# Tuning a nanobody against an excisionase-family DNA-binding protein

A phenylalanine on one of the target's helices is the landmark of this site, with leucines, valines and several charged residues for company. The target is an excisionase-family DNA binding domain protein from Coriobacteriia, possibly just one domain of it.

Target sequence: MSSVIEDLAALPRFLTVKETCAFLGVSASTVKRFVKSGDLRQWTPERGHRKITRDSVARLVGVDPACIPNRRKSTE

Starting nanobody (VHH): QLQLVESGGGLVQAGGSLRLSCTASGSTSRSGWFRQGPGKEREFVAVISTSSGGTYYVDSVKGRFTISRDNAKNTLYLQMNSLKSEDTAVYYCAATLRPNTNYNYWGKGTRVTVSS

Co-folded model of the target and the binder:
Amino acid sequence: MSSVIEDLAALPRFLTVKETCAFLGVSASTVKRFVKSGDLRQWTPERGHRKITRDSVARLVGVDPACIPNRRKSTE
Amino acid sequence: QLQLVESGGGLVQAGGSLRLSCTASGSTSRSGWFRQGPGKEREFVAVISTSSGGTYYVDSVKGRFTISRDNAKNTLYLQMNSLKSEDTAVYYCAATLRPNTNYNYWGKGTRVTVSS
């Protein structure tokens, strides 16, 4: 089985809400609750849909973002 | 600063139940449970946000474990049902004082052994 660090490294640095739901296995409602508490961090670009930072997802599940490889390639 | 003390671990047969408790010496922002099985790395189990009540569980415990809090007592619970031998681990309570920070406060752990 892959570790949670490996799974996080395969994610983009900024996730859509859909990607966040898929990774955590939770509803958009649950994601919204964690955004409201500040435990998931939302970033809204000037154009496009709002995103959830991968760093906040990592912290939520007990992974220090500094431990995630910065240059993980999709074809690794 | 913040002190976390787990209790409720023990020996239980597969299919059985246990309830873990973790008493905090003060308020937390987010708190949760981690576990470390024999010869394995520590893994995330469940988390609850104090303010929003939002919860998240690792897939392997969904539907069997329930995390909850009693905010008046600063006490975190993990109800563990339908226990399996692979749930055998030392369970750690962990917490943060601020949102979106690493878990900086940890208990000493409580041992759960599930016999088949």

Every structure here is computed rather than measured, as is every gain, loss and tie. Numbering runs sequentially along each chain and follows no antibody scheme. Mutations are always on the binder, and each variant is built on and compared with the incumbent, the best design so far.

## 1. N100Q

Once N100Q is made, the binder is predicted to grip about as tightly as the starting design, which stays the incumbent. In CDR3, N100 rests against target R41 and hydrogen-bonds to target D39 and R59. The longer glutamine still engages R41 and R59 but trades the D39 bond for one to the target's G38 backbone, apparently an even exchange.

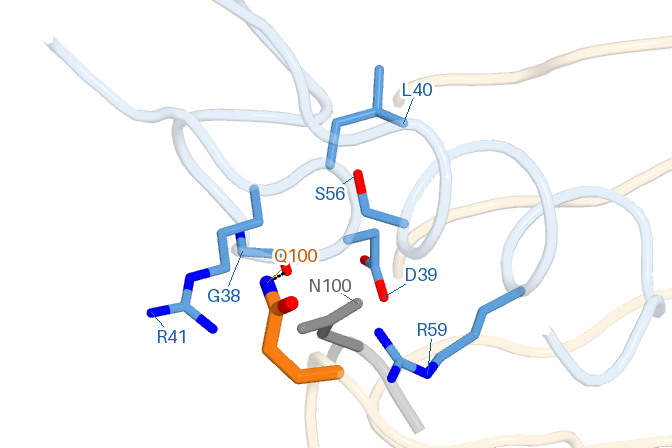
N100Q, with the old side chain gray, the new one orange and target residues, including G38, D39, R41 and R59, blue. In every panel, a dashed line is a polar contact in that particular model; the text goes by what most predictions agree on, which may be fewer bonds.

## 2. G54A

What G54A does, basically, is boost predicted binding. This CDR2 glycine hardly reaches target R33 and F34, whereas alanine sits against both, and binder S49 gains a hydrogen bond to target D39. The methyl probably fills a small gap and may steady the loop. G54A is carried forward.

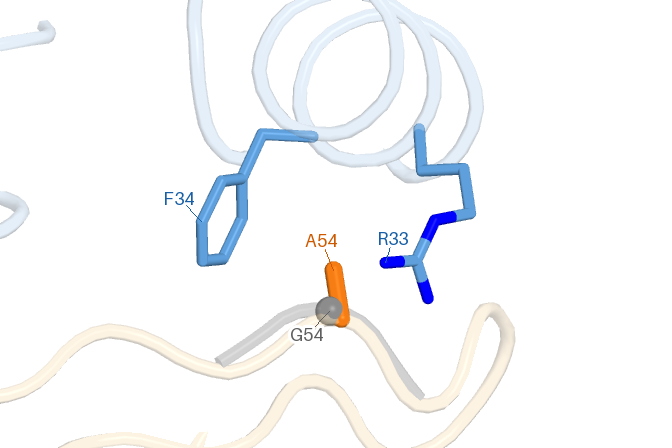
G54A beside target R33 and F34.

## 3. G53Q+N100Y

G53Q+N100Y on the binder: predicted binding up versus the incumbent. In CDR2, position 53 goes from grazing target R33 to hydrogen-bonding it through the binder's backbone. Y100 keeps the backbone-to-backbone bond with target G38 and now lies against G38 as well as R41, a surface that plausibly suits a flat ring. Neither mutation can take the credit alone, and both are kept.

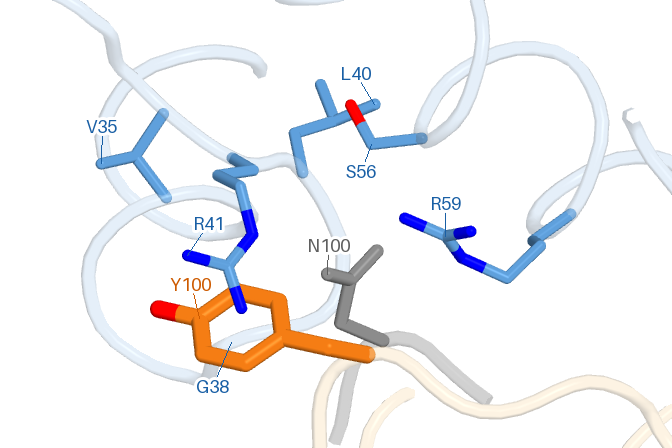
N100Y among target G38, L40, R41 and R59.

## 4. A54L

For complex formation, the predicted consequence of A54L is a large loss. Leucine touches target R33 and F34 as alanine does, but binder S52 loses its hold on R33 and binder S49 its hydrogen bond to target S37. The extra bulk likely pushes CDR2 off the helix. Alanine stays.

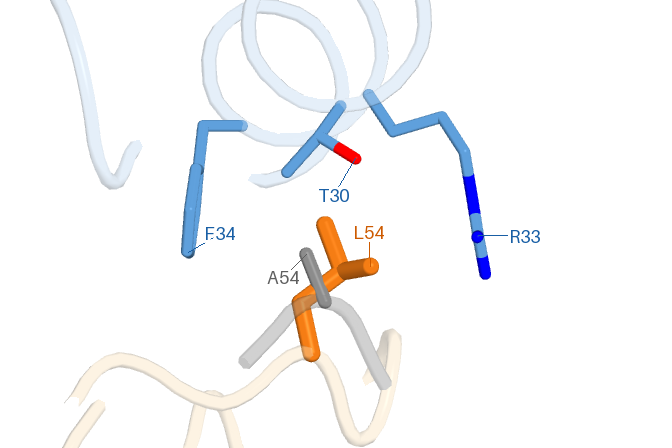
A54L beside target T30, R33 and F34.

## 5. T55L

With T55L in place, the binder is expected to grip far more loosely than the incumbent, so threonine stays. Either side chain only skims target T30 and F34, but the rest of CDR2 rearranges. Binder S49 loses its bonds to target S37 and D39, binder T50 takes over D39, and binder S52 loses its bond to target R33. The damage looks indirect.

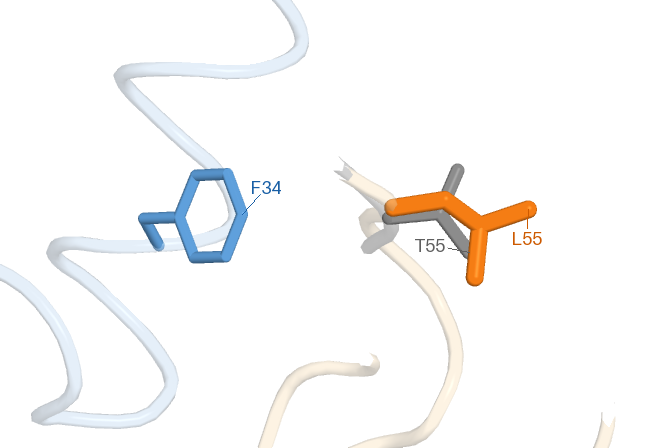
T55L near target F34.

## 6. Y56M

Y56M's basic effect is to strengthen modelled binding. At the far end of CDR2, tyrosine contacts target L24, F34 and V61. Methionine gives up V61 but adds target V26 and L60. Its flexible, nonpolar chain probably follows this hydrophobic patch better than a rigid ring does. The variant becomes the incumbent.

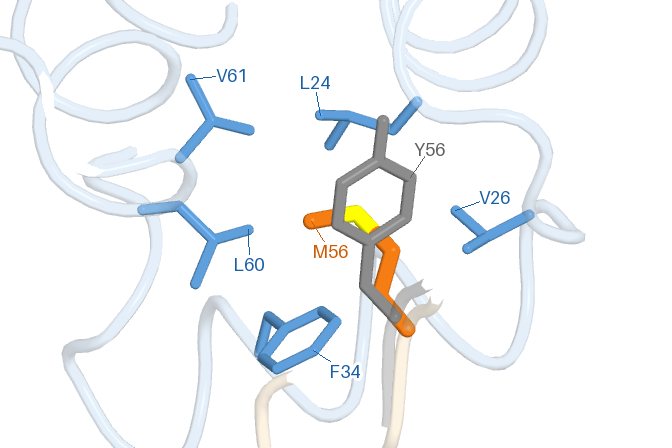
Y56M among target L24, V26, F34, L60 and V61.

## 7. R30F+M56F

R30F+M56F on the binder: predicted binding sharply down, and the incumbent stands. The variant cannot be placed reliably on the target, so its contacts are unknown. It removes the salt bridge from R30 in CDR1 to target D39 and puts a ring back on the hydrophobic patch. Either change, or both, could be responsible.

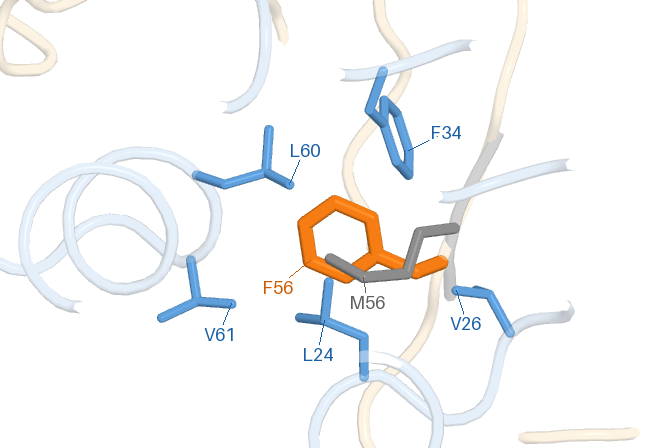
M56F with target L24, V26, F34, L60 and V61.

## 8. A54L+Y100K

The computed consequence of A54L+Y100K is a loss of binding, and neither is kept. Leucine still meets target R33 and F34, but binder S49 and S52 again shed hydrogen bonds. Lysine gives up tyrosine's backbone bond to target G38 and its packing there and on R41. A positive charge may also sit poorly near the target's arginines, though this pair cannot establish that.

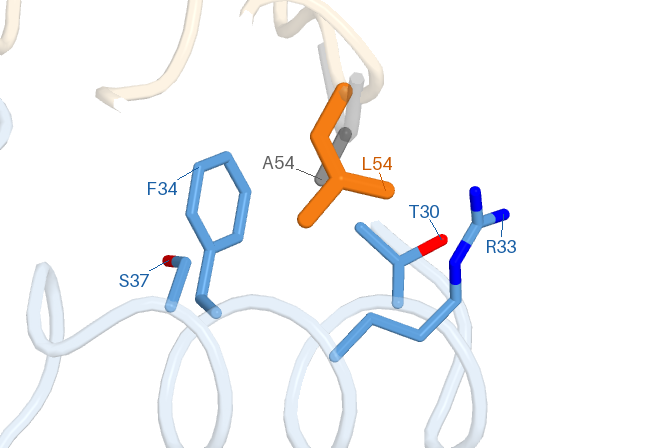
A54L with target T30, R33, F34 and S37.

## 9. S52T+Y103W

Once S52T+Y103W is made, the modelled grip is about as tight as before. In CDR2, threonine adds contact with target K36 and S37, but the backbone bond to target R33 goes. In CDR3, tryptophan adds a bond to the target's R59 backbone while losing tyrosine's packing against target L60 and G62. These trades may cancel, and the incumbent stays.

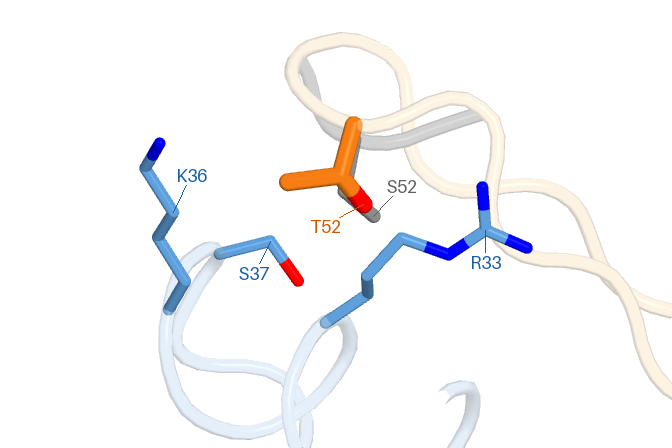
S52T beside target R33, K36 and S37.

## 10. T55V

What T55V does is leave predicted binding as it was, so it is not adopted. Valine has nearly threonine's shape and brushes target V26, T30 and F34 just as lightly. The hydroxyl therefore seems dispensable.

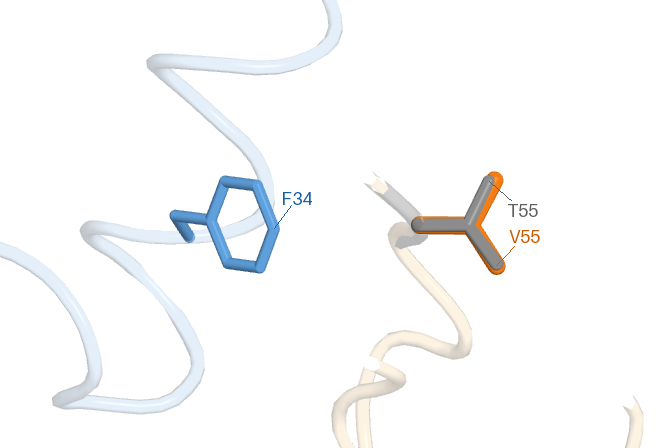
T55V near target F34.

## 11. V47L

V47L on the binder: predicted binding flat versus the incumbent. Just ahead of CDR2, valine leans on target L60, and the longer leucine reaches target F34 too. There seems to be room for it, but the added contact brings no clear benefit and valine is retained.

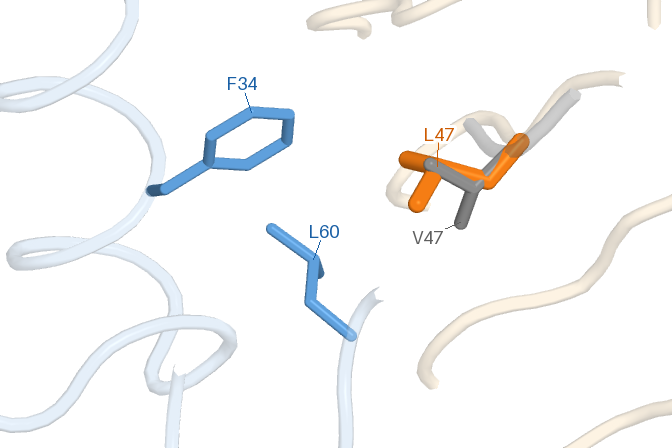
V47L beside target F34 and L60.

## 12. T55F+P99Q

For complex formation, T55F+P99Q makes no clear predicted difference, and the incumbent holds. F55 remains at the fringe of the interface. In CDR3, glutamine keeps proline's contact with target G38 and adds a bond to the target's S37 backbone, while binder M56 loses touch with target V26. Since a ring is tolerated at 55 in this pair, size alone does not explain the T55L result.

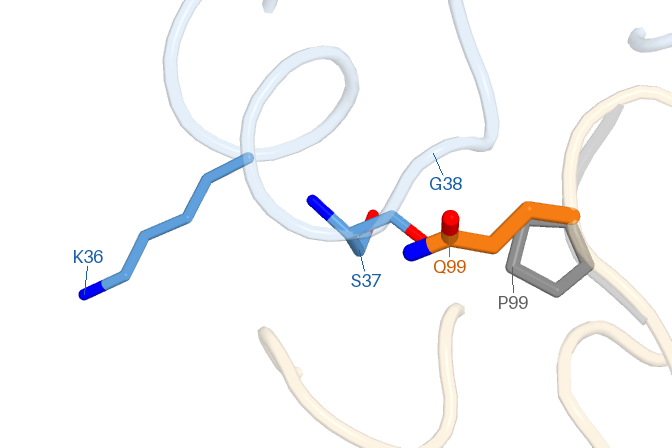
P99Q beside target K36, S37 and G38.

## 13. S52T

With S52T alone, the binder is expected to hold on about as tightly as the incumbent. Threonine keeps serine's backbone bond and packing with target R33, and again reaches target K36 and S37. That extra surface apparently adds little, so serine stays.

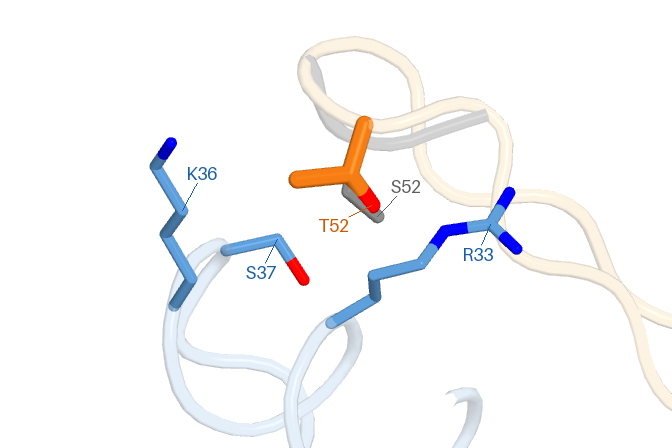
S52T with target R33, K36 and S37.

## 14. R30H

R30H basically reduces predicted binding and is dropped. Histidine still touches target D39, but a hydrogen bond replaces arginine's salt bridge, and binder Y100 loses its backbone bond to target G38. Being shorter and mostly neutral, histidine is probably a poorer partner for the carboxylate.

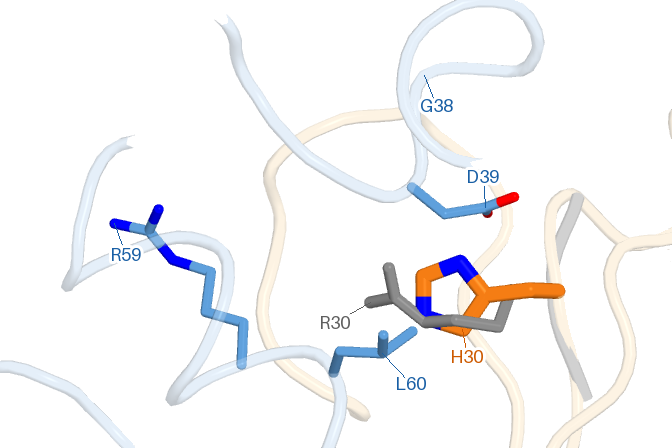
R30H among target G38, D39, R59 and L60.

## 15. Y103F

Y103F on the binder: computed binding level with the incumbent, which stays. Removing the hydroxyl costs both the hydrogen bond to the target's L60 backbone and the packing on that residue, leaving the ring against target G62. Those L60 contacts seem to contribute little.

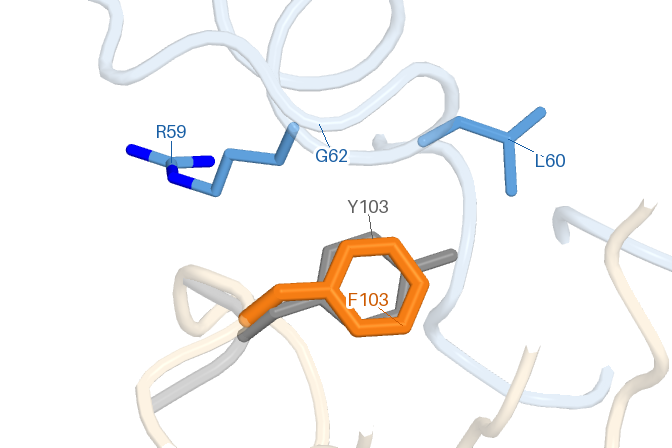
Y103F near target R59, L60 and G62.

## 16. Q53Y+A54G

The predicted result of Q53Y+A54G is weaker complex formation, so neither is carried forward. Q53 only grazes target R33 in this incumbent, and tyrosine does the same. Glycine surrenders alanine's packing on target R33 and F34, and binder S52 loses its bond to R33. Undoing G54A is the likely cause, although Q53Y may contribute.

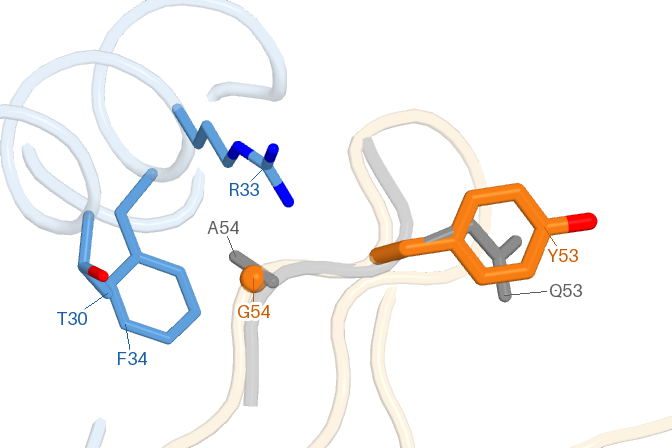
Q53Y+A54G beside target T30, R33 and F34.

## 17. A54F

Once A54F is made, the binder is predicted to grip far more loosely, and alanine stays. The ring contacts target R33 and F34, but binder S52 comes away from R33 and binder S49 loses its bond to target S37. Leucine costs the same contacts, which suggests a space too tight for either.

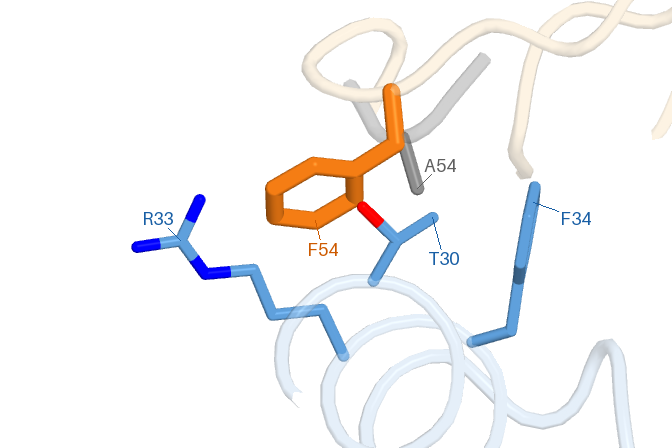
A54F beside target T30, R33 and F34.

## 18. A54F+T101Y

What A54F+T101Y does is cut modelled binding sharply, leaving the incumbent in place. Position 54 now contacts target R33 but not F34, and the CDR2 hydrogen bonds rearrange as they do with T55L. In CDR3, position 101 scarcely reaches target R59 as either threonine or tyrosine, so it offers no evident compensation.

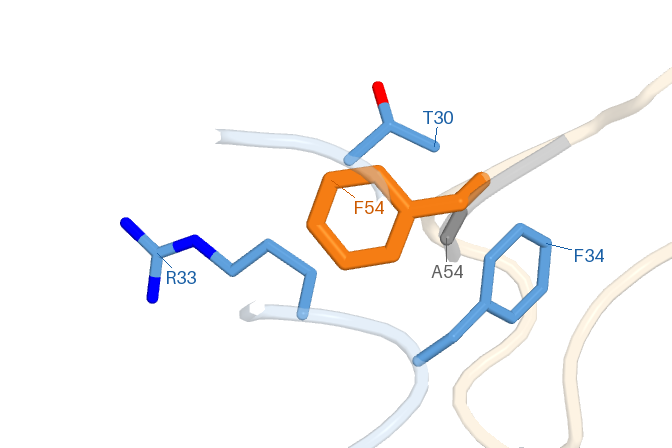
A54F with target T30, R33 and F34.

## The final design

The best design carries G53Q+G54A+Y56M+N100Y. It is predicted to bind far better than the starting nanobody, with a confidently modelled interface.

Final sequence: QLQLVESGGGLVQAGGSLRLSCTASGSTSRSGWFRQGPGKEREFVAVISTSSQATMYVDSVKGRFTISRDNAKNTLYLQMNSLKSEDTAVYYCAATLRPYTNYNYWGKGTRVTVSS

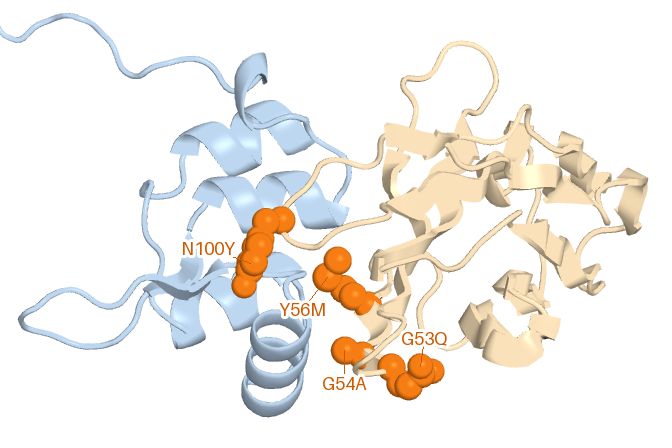
The whole final complex, with the target pale blue, the binder pale orange and the side chains that differ from the start as orange spheres.

## What this target wants from a binder

The predictions favor close, nonpolar coverage of target F34 and its neighbors. Flexible methionine at binder position 56 spans target L24, V26, F34 and L60, while the binder's own F34, F44 and V47 cover the target's L60 to G62 stretch. At binder position 54, alanine appears large enough to meet target R33 and F34, yet small enough to preserve the hydrogen bonds of binder S49 and S52.

Around the target's G38 and D39 loop, the models favor arginine at binder position 30 for its salt bridge. They also favor tyrosine at 100 against target G38 and R41, though its gain is seen only together with Q53. Binder positions 47, 52 and 103 tolerate the conservative swaps tried, as does 55 with valine.

The changes to avoid, on these predictions, are bulky side chains or glycine at binder position 54, leucine at 55 and loss of the positive charge at 30.